# Editing an antibody Fv against a Cro/C1-type HTH protein

Our target was a Cro/C1-type HTH DNA-binding domain-containing protein from Eubacteriales.

Target sequence: MSRTSEYKKEHDTKNIFYVKKYGKMHVCLAEIIERKHMTRNALARATDTRFEVVKKWYDDSITSIDLDVLARFCYVLDCKPEDLIKYQIEES

Starting Fv, numbered sequentially along each chain: VH: EVKLVESGGGLGQPGGSLRLSCATSGFTFSSSVLNWARQPPGKALEWLGFIRTKVEGDTTEYSASVKGRFTISRDNSQGILYLQMNTLRAEDSATYYCAREDLFGFDYWGQGTSVTVSS VL: DVLMTQTPLSLPVSLGDQASISCRFSQSIVSSNGNTWVEWYLQKSGQSPKLLIYKASNRASGVPDRFSGSGSGTDFTLKISRVEAEDLGVYYCFQDYGNSHTFGGGTKLEIK

Modelled complex:
Amino acid sequence: MSRTSEYKKEHDTKNIFYVKKYGKMHVCLAEIIERKHMTRNALARATDTRFEVVKKWYDDSITSIDLDVLARFCYVLDCKPEDLIKYQIEES
Amino acid sequence: EVKLVESGGGLGQPGGSLRLSCATSGFTFSSSVLNWARQPPGKALEWLGFIRTKVEGDTTEYSASVKGRFTISRDNSQGILYLQMNTLRAEDSATYYCAREDLFGFDYWGQGTSVTVSS
Amino acid sequence: DVLMTQTPLSLPVSLGDQASISCRFSQSIVSSNGNTWVEWYLQKSGQSPKLLIYKASNRASGVPDRFSGSGSGTDFTLKISRVEAEDLGVYYCFQDYGNSHTFGGGTKLEIK
């Protein structure tokens, strides 16, 4: 498949999000628990959250957010939602 | 309002002991990493140690200068941080501060309590 | 323990001057997650320290934009673009690396 064909298909997709670049959401759990000198296992136990879920947040690999999990993290870490998830616009 | 207040400073004897307290309010104490630091008169700040959160078992770390002589502990139910200072030396004379370690650094400090160890 | 060297020890300035303070570490202080936990504090006479810069380059809330932090690895700098009277005092660099924290030796910013 040529690059031109792929580019044309991208421009033909139908709404503002495919015509204009927008940023990405990033999950900052790894940074926060490093600052708190806390392990993933300790957070999982304290929040009654499966380790696999904590690991996905830690790895910045989640694509959807369970609001109850977000609330438990904020409570245990004593932080705000905006500390854990951040919108960043990609340059170039 | 976040508040930290040190107390228990005063005159100590070489080889003796003192216990400092840091009373806190306005934040979730057990979820905070807390630190002790000191400053001898006219000299630089010196970090002494920290205590981890309750979730990490309130474990502690110390600077080499006080390890083995000083012990940090916390009462999570009352929100009080402690510094037990044993085997006091003249060089322990300083103002002692407690500070909260937040995501953005030491955002809140106490006013300090003075310790003088006579020669 | 990571050793750190803060220079200069004393920095005489005139109001309106640019000031630059250096903090150098004996080893890289970048964590395994790529974070650089370097902070800058100002302590005015008779007061507790106040946070200026966190994570090497981020200004704390309420800190004027004339303060900036930069650096990487082992070498970090605090700059004040135009010194004002309220900026006078002792500046400390600080690091959180592994299971240890350290303050630099301090830099007294004072009028010539």

All the structures were predicted, and every binding outcome was computed from their interfaces rather than measured.

## 1. VH F50S

We began with VH F50S in CDR-H2, and predicted affinity fell sharply. In the parent, our best design so far, VH Phe50 rested against target His37. With serine, the Fv could not be placed reliably on the target, which suggested that a small polar group could not replace the ring.

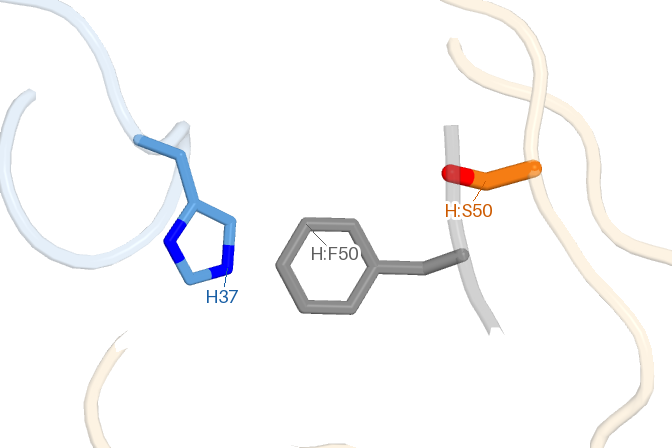
VH F50S beside target His37, with the old side chain in gray, the new one in orange and the target in blue. These views use one predicted model apiece and draw its polar contacts as dashes; the text follows the consensus of the predictions, so the two can differ.

## 2. VH S32K, F50S, V55I; VL K55N

Combining VH S32K, F50S and V55I with VL K55N was also predicted to weaken binding greatly. VH Val55 in CDR-H2 had touched target Met38, Ala42 and Ala46, while VL Lys55 in CDR-L2 had paired with target Glu31. No dependable complex emerged, but F50S alone could have accounted for that.

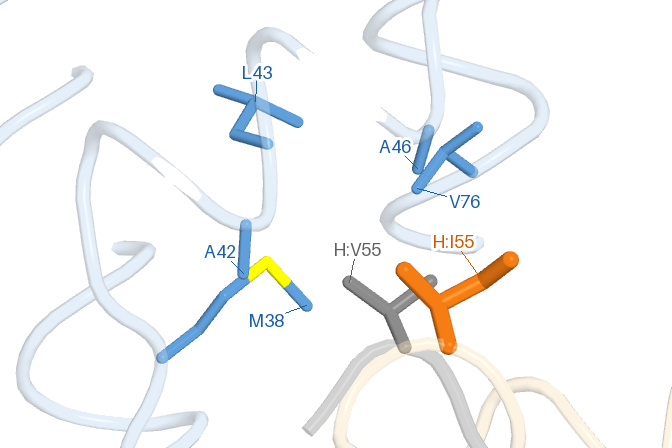
VH V55I, overlaid on the parent's pose, near target Met38, Ala42 and Ala46.

## 3. VH F50M, R52H, E56D; VL S32R

With VH F50M, R52H and E56D plus VL S32R, predicted binding was much weaker. In CDR-H2, VH Phe50 and Arg52 had lain against target His37, and VH Glu56 had hydrogen-bonded to the side chain and backbone of target Thr39. Shorter replacements may have fallen out of reach, though the variant's placement was too uncertain to tell.

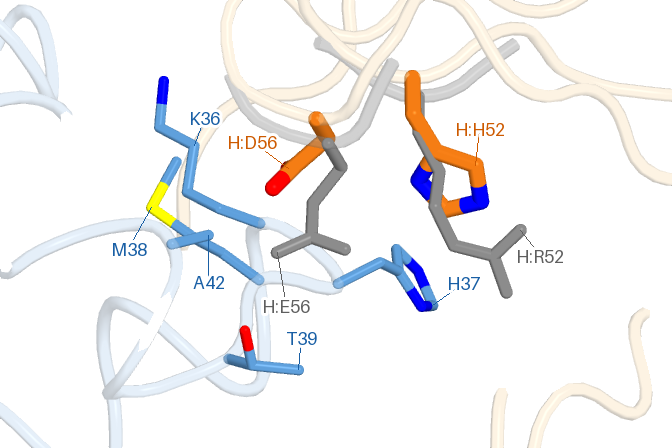
VH E56D and R52H, overlaid on the parent's pose, near target His37, Met38 and Thr39.

## 4. VH R52E, G105E; VL N33Y, D96N

Next came VH R52E and G105E with VL N33Y and D96N, together expected to hurt badly. VL Asn33 in CDR-L1 had hydrogen-bonded to target Glu34 and Tyr58, and VL Asp96 in CDR-L3 had engaged target Arg35 and His37. Without a trustworthy structure, we could not say what replaced those interactions.

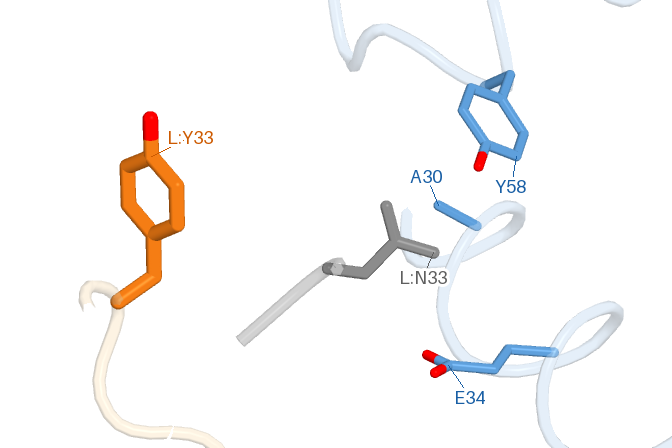
VL N33Y, overlaid on the parent's pose, near target Ala30, Glu34 and Tyr58.

## 5. VH D102F, L103V; VL W37F, D96S

VH D102F and L103V with VL W37F and D96S were expected to reduce affinity. In CDR-H3, VH Phe102 met target Asp83 but gave up a backbone hydrogen bond to target Arg35. The shorter VH Val103 kept target Ile32 while losing Lys36 and Asp83. VL Phe37 no longer reached target Glu31, and VL Ser96 lost the salt bridge to target Arg35. These losses apparently outweighed the gains.

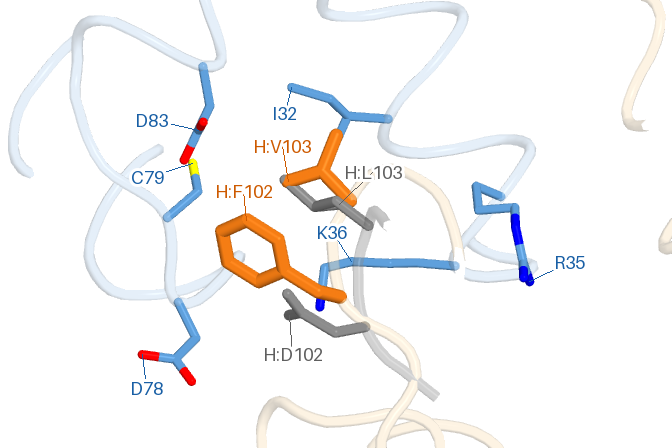
VH L103V and D102F near target Ile32, Arg35, Lys36 and Asp83.

## 6. VH S31A, R52G, F104Q; VL D96L

Predicted affinity fell steeply with VH S31A, R52G and F104Q plus VL D96L. Glycine removed a side chain that had leaned on target His37, and leucine removed a charge that had paired with target Arg35. Either could have mattered, but the complex was too uncertain to interpret.

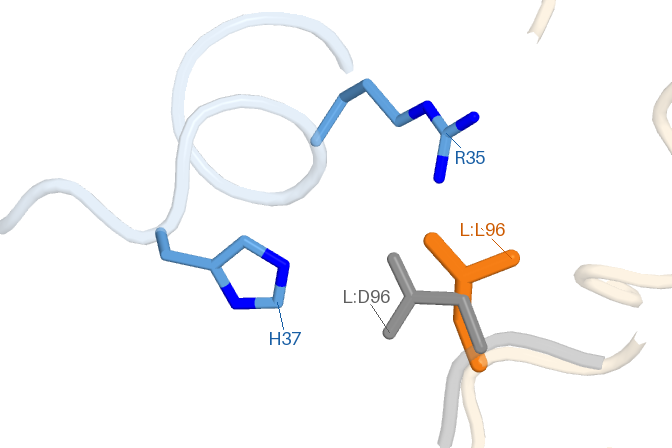
VL D96L, overlaid on the parent's pose, near target Arg35 and His37.

## 7. VH E56L, G105D; VL W37Y, H101S

VH E56L and G105D with VL W37Y and H101S were predicted to weaken binding severely. Leucine's side chain could not reproduce the hydrogen bonds from VH Glu56 to target Thr39. Tyrosine offered less surface where VL Trp37, in CDR-L1, had covered target Glu31, Glu34 and Arg35. No reliable arrangement emerged to check either explanation.

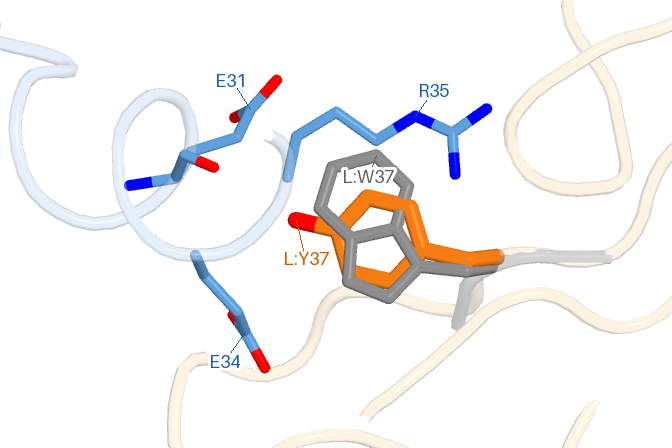
VL W37Y, overlaid on the parent's pose, near target Glu31, Glu34 and Arg35.

## 8. VH E101D

With VH E101D in CDR-H3, predicted affinity rose. Aspartate kept the salt bridge to target Arg35 but dropped the hydrogen bond to target His37. Elsewhere, VH Thr28 gained a hydrogen bond to target Asp78, so the shorter acid perhaps let the Fv settle differently. This variant became the parent.

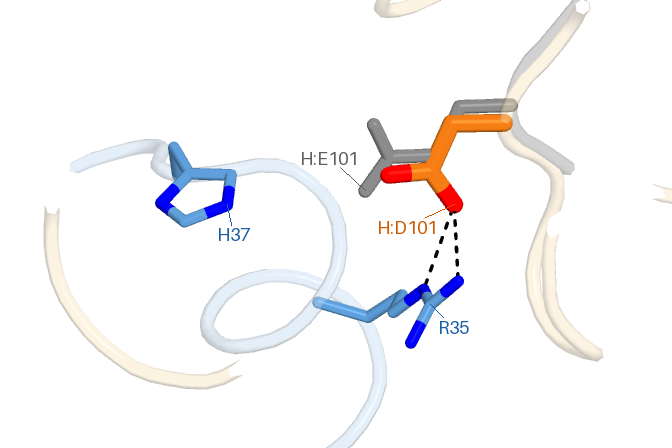
VH E101D beside target Arg35 and His37.

## 9. VH V33I, F50Y, T53I, G105L

VH V33I, F50Y, T53I and G105L were together expected to reduce affinity greatly. Yet VH Ile33 reached target His37, VH Tyr50 hydrogen-bonded to it, and VH Ile53 settled against target Met38. VH Leu105 made no lasting contact where glycine had grazed target Arg35. The contacts did not explain so large a decline.

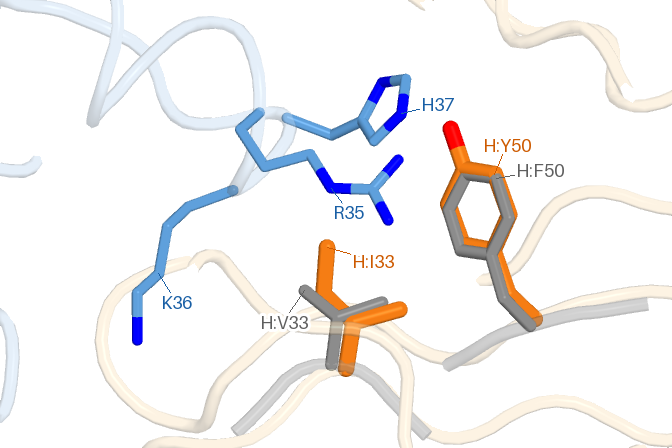
VH V33I and F50Y near target Arg35, Lys36 and His37.

## 10. VH F104R; VL D96A

Pairing VH F104R with VL D96A was predicted to strengthen binding. In CDR-H3, VH Phe104 had only brushed target Arg35 and Asp83, whereas arginine formed a salt bridge with that aspartate. VL Ala96 gave up a bridge to target Arg35, perhaps affordable because VH Asp101 and VL Glu39 also served that arginine. Their separate effects were unknown, and both edits entered the parent.

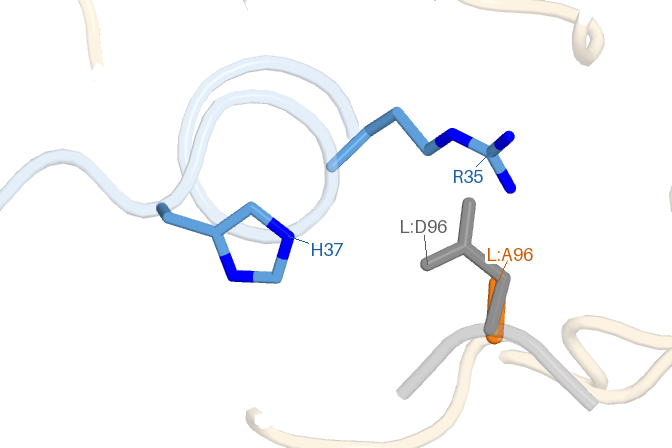
VL D96A beside target Arg35 and His37.

## 11. VL I29V

VL I29V in CDR-L1 left predicted binding essentially unchanged. Neither side chain made persistent contact with the target, so trimming a carbon apparently mattered little. The parent kept isoleucine.

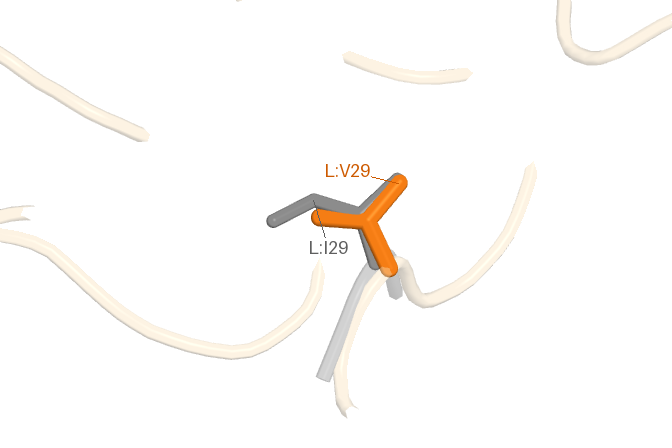
VL I29V, with no target residue near enough to draw.

## 12. VL W37Y, A96V

VL W37Y with A96V was expected to hurt. VL Trp37 had lain across target Glu31 and Arg35, whereas tyrosine touched and hydrogen-bonded to target Glu34. VL Val96, like alanine, only skimmed the target. Losing the broad indole surface was a plausible cause, although the edits were not separated.

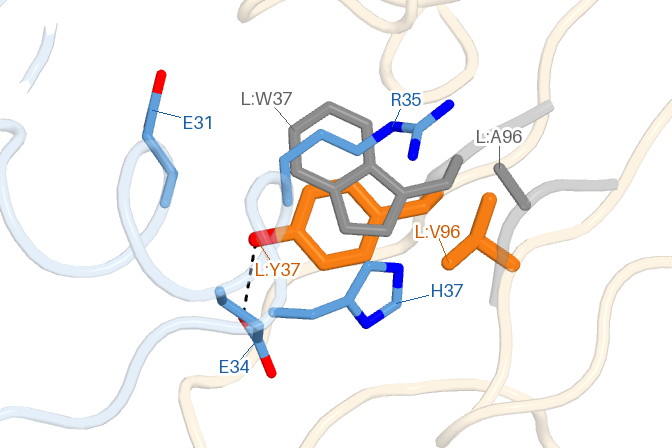
VL W37Y and A96V near target Glu31, Glu34, Arg35 and His37.

## 13. VH T28N, S31L, S32T; VL N35V

VH T28N, S31L and S32T in CDR-H1, with VL N35V in CDR-L1, were expected to enhance affinity. VH Asn28 preserved the hydrogen bond to target Asp78. VH Leu31 kept its backbone bond to target Lys36 and traded a hydrogen bond to target Val76 for packing against target Asp78, which VH Thr32 also grazed. VL Val35 largely withdrew from target Glu31 and Glu34. A closer fit around the aspartate may have compensated, and the whole set passed into the parent.

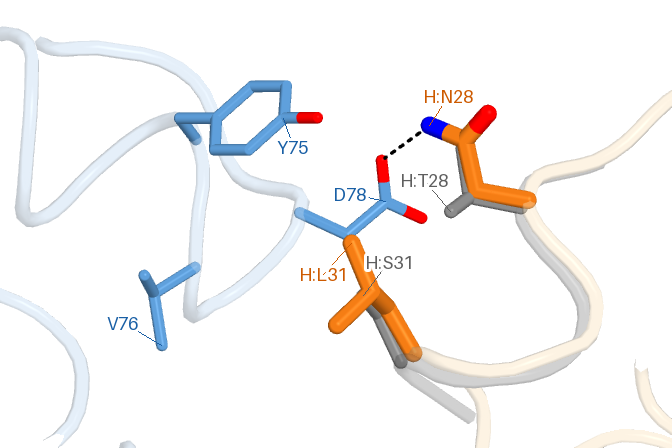
VH S31L and T28N near target Tyr75, Val76 and Asp78.

## 14. VH F50Y, G105W; VL S32Y, W37R

With VH F50Y and G105W plus VL S32Y and W37R, predicted binding was far weaker. VH Gly105 and VL Trp37 had both sat beside target Arg35, so added bulk and positive charge could have crowded and repelled it. That remained conjecture, since no convincing complex was obtained.

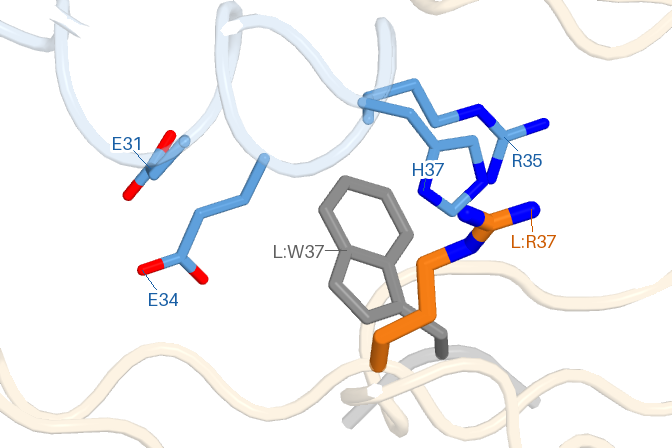
VL W37R, overlaid on the parent's pose, near target Glu31, Glu34 and Arg35.

## 15. VH L31V, F50H, E56Y; VL N99T

For VH L31V, F50H and E56Y with VL N99T, predicted affinity fell a long way. VH His50 still met target His37, but VH Tyr56 touched target Thr39 without glutamate's hydrogen bonds. VH Val31 lost the backbone bond to target Lys36, and VH Asn28 let go of target Asp78. Packing apparently could not make up for those polar links.

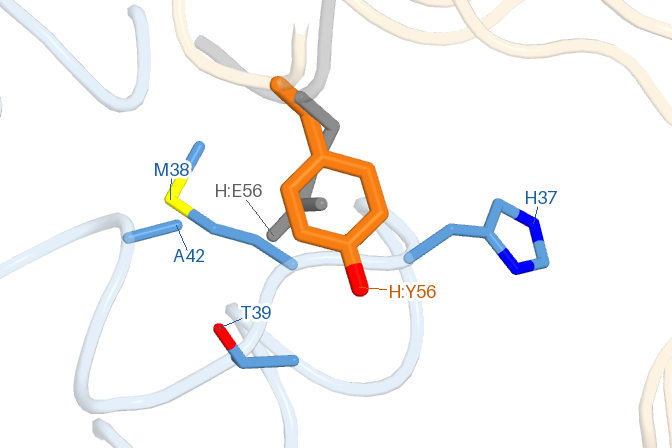
VH E56Y near target His37, Met38, Thr39 and Ala42.

## 16. VH N28A, R104L

VH N28A with R104L was predicted to weaken binding. Alanine lost the hydrogen bond to target Asp78, and leucine lost the salt bridge to target Asp83. Both acids were thus deprived of a polar partner, and either loss could have contributed.

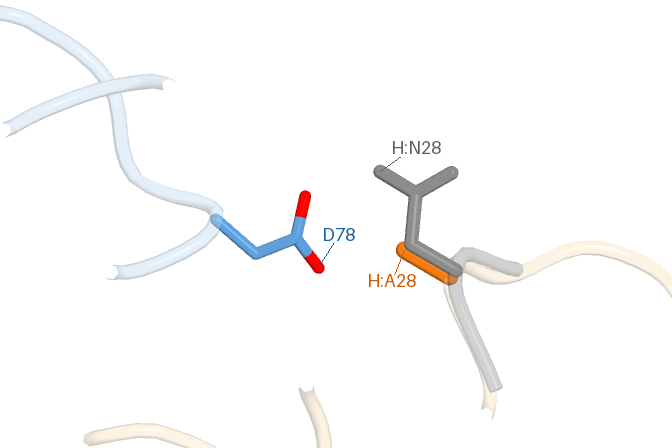
VH N28A beside target Asp78.

## 17. VL T36N

With VL T36N in CDR-L1, predicted affinity held about level. Neither threonine nor asparagine consistently reached the target, and the contact shifts elsewhere seemed to matter little. The parent stayed as it was.

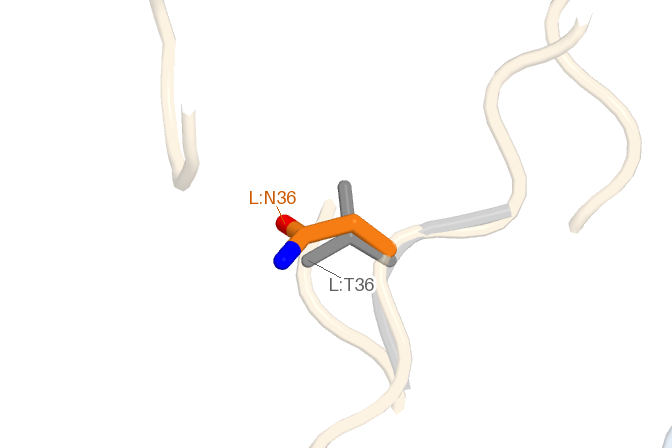
VL T36N, with no target residue close enough to show.

## The resulting design and its lessons

The best design was variant 13, carrying VH T28N, S31L, S32T, E101D and F104R with VL N35V and D96A. Its predicted binding was far stronger than the starting Fv's, and its interface was modelled with confidence.

Final sequence: VH: EVKLVESGGGLGQPGGSLRLSCATSGFNFSLTVLNWARQPPGKALEWLGFIRTKVEGDTTEYSASVKGRFTISRDNSQGILYLQMNTLRAEDSATYYCARDDLRGFDYWGQGTSVTVSS VL: DVLMTQTPLSLPVSLGDQASISCRFSQSIVSSNGVTWVEWYLQKSGQSPKLLIYKASNRASGVPDRFSGSGSGTDFTLKISRVEAEDLGVYYCFQAYGNSHTFGGGTKLEIK

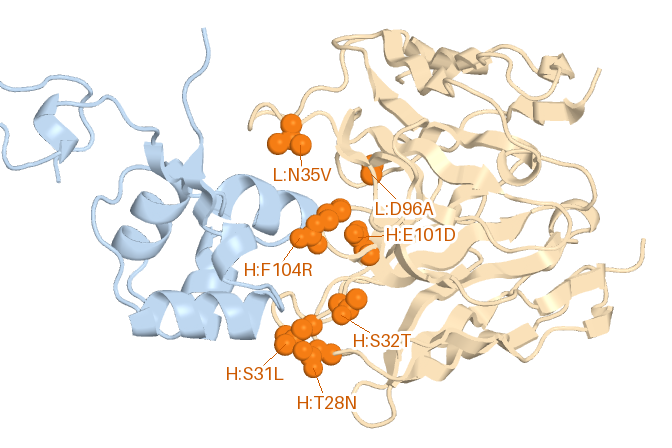
The final complex, with the target in pale blue, the binder in pale orange and side chains that differ from the start as orange spheres.

So what did this target want? The predictions favored complementary charges: acids at VH 101 and VL 39 facing target Arg35, arginine at VH 104 facing target Asp83, and lysine at VL 55 facing target Glu31. Of these, only the preference for aspartate over glutamate at VH 101 was isolated. Hydrogen bonds ran from VH Glu56 to target Thr39, from VH Asn28 to target Asp78, and from VL Ser31 and Asn33 to target Glu34.

For packing, the predictions favored phenylalanine at VH 50 and arginine at VH 52 against target His37, and tryptophan at VL 37 across target Glu31 and Arg35. Aliphatic side chains at VH 31, 55 and 103 completed the fit.

Finally, the predictions argued against replacing VH Phe50, Arg52, Glu56 or Gly105, or VL Trp37. Every variant that did so had weaker predicted binding, even when it added contacts, although only VH F50S was tested alone.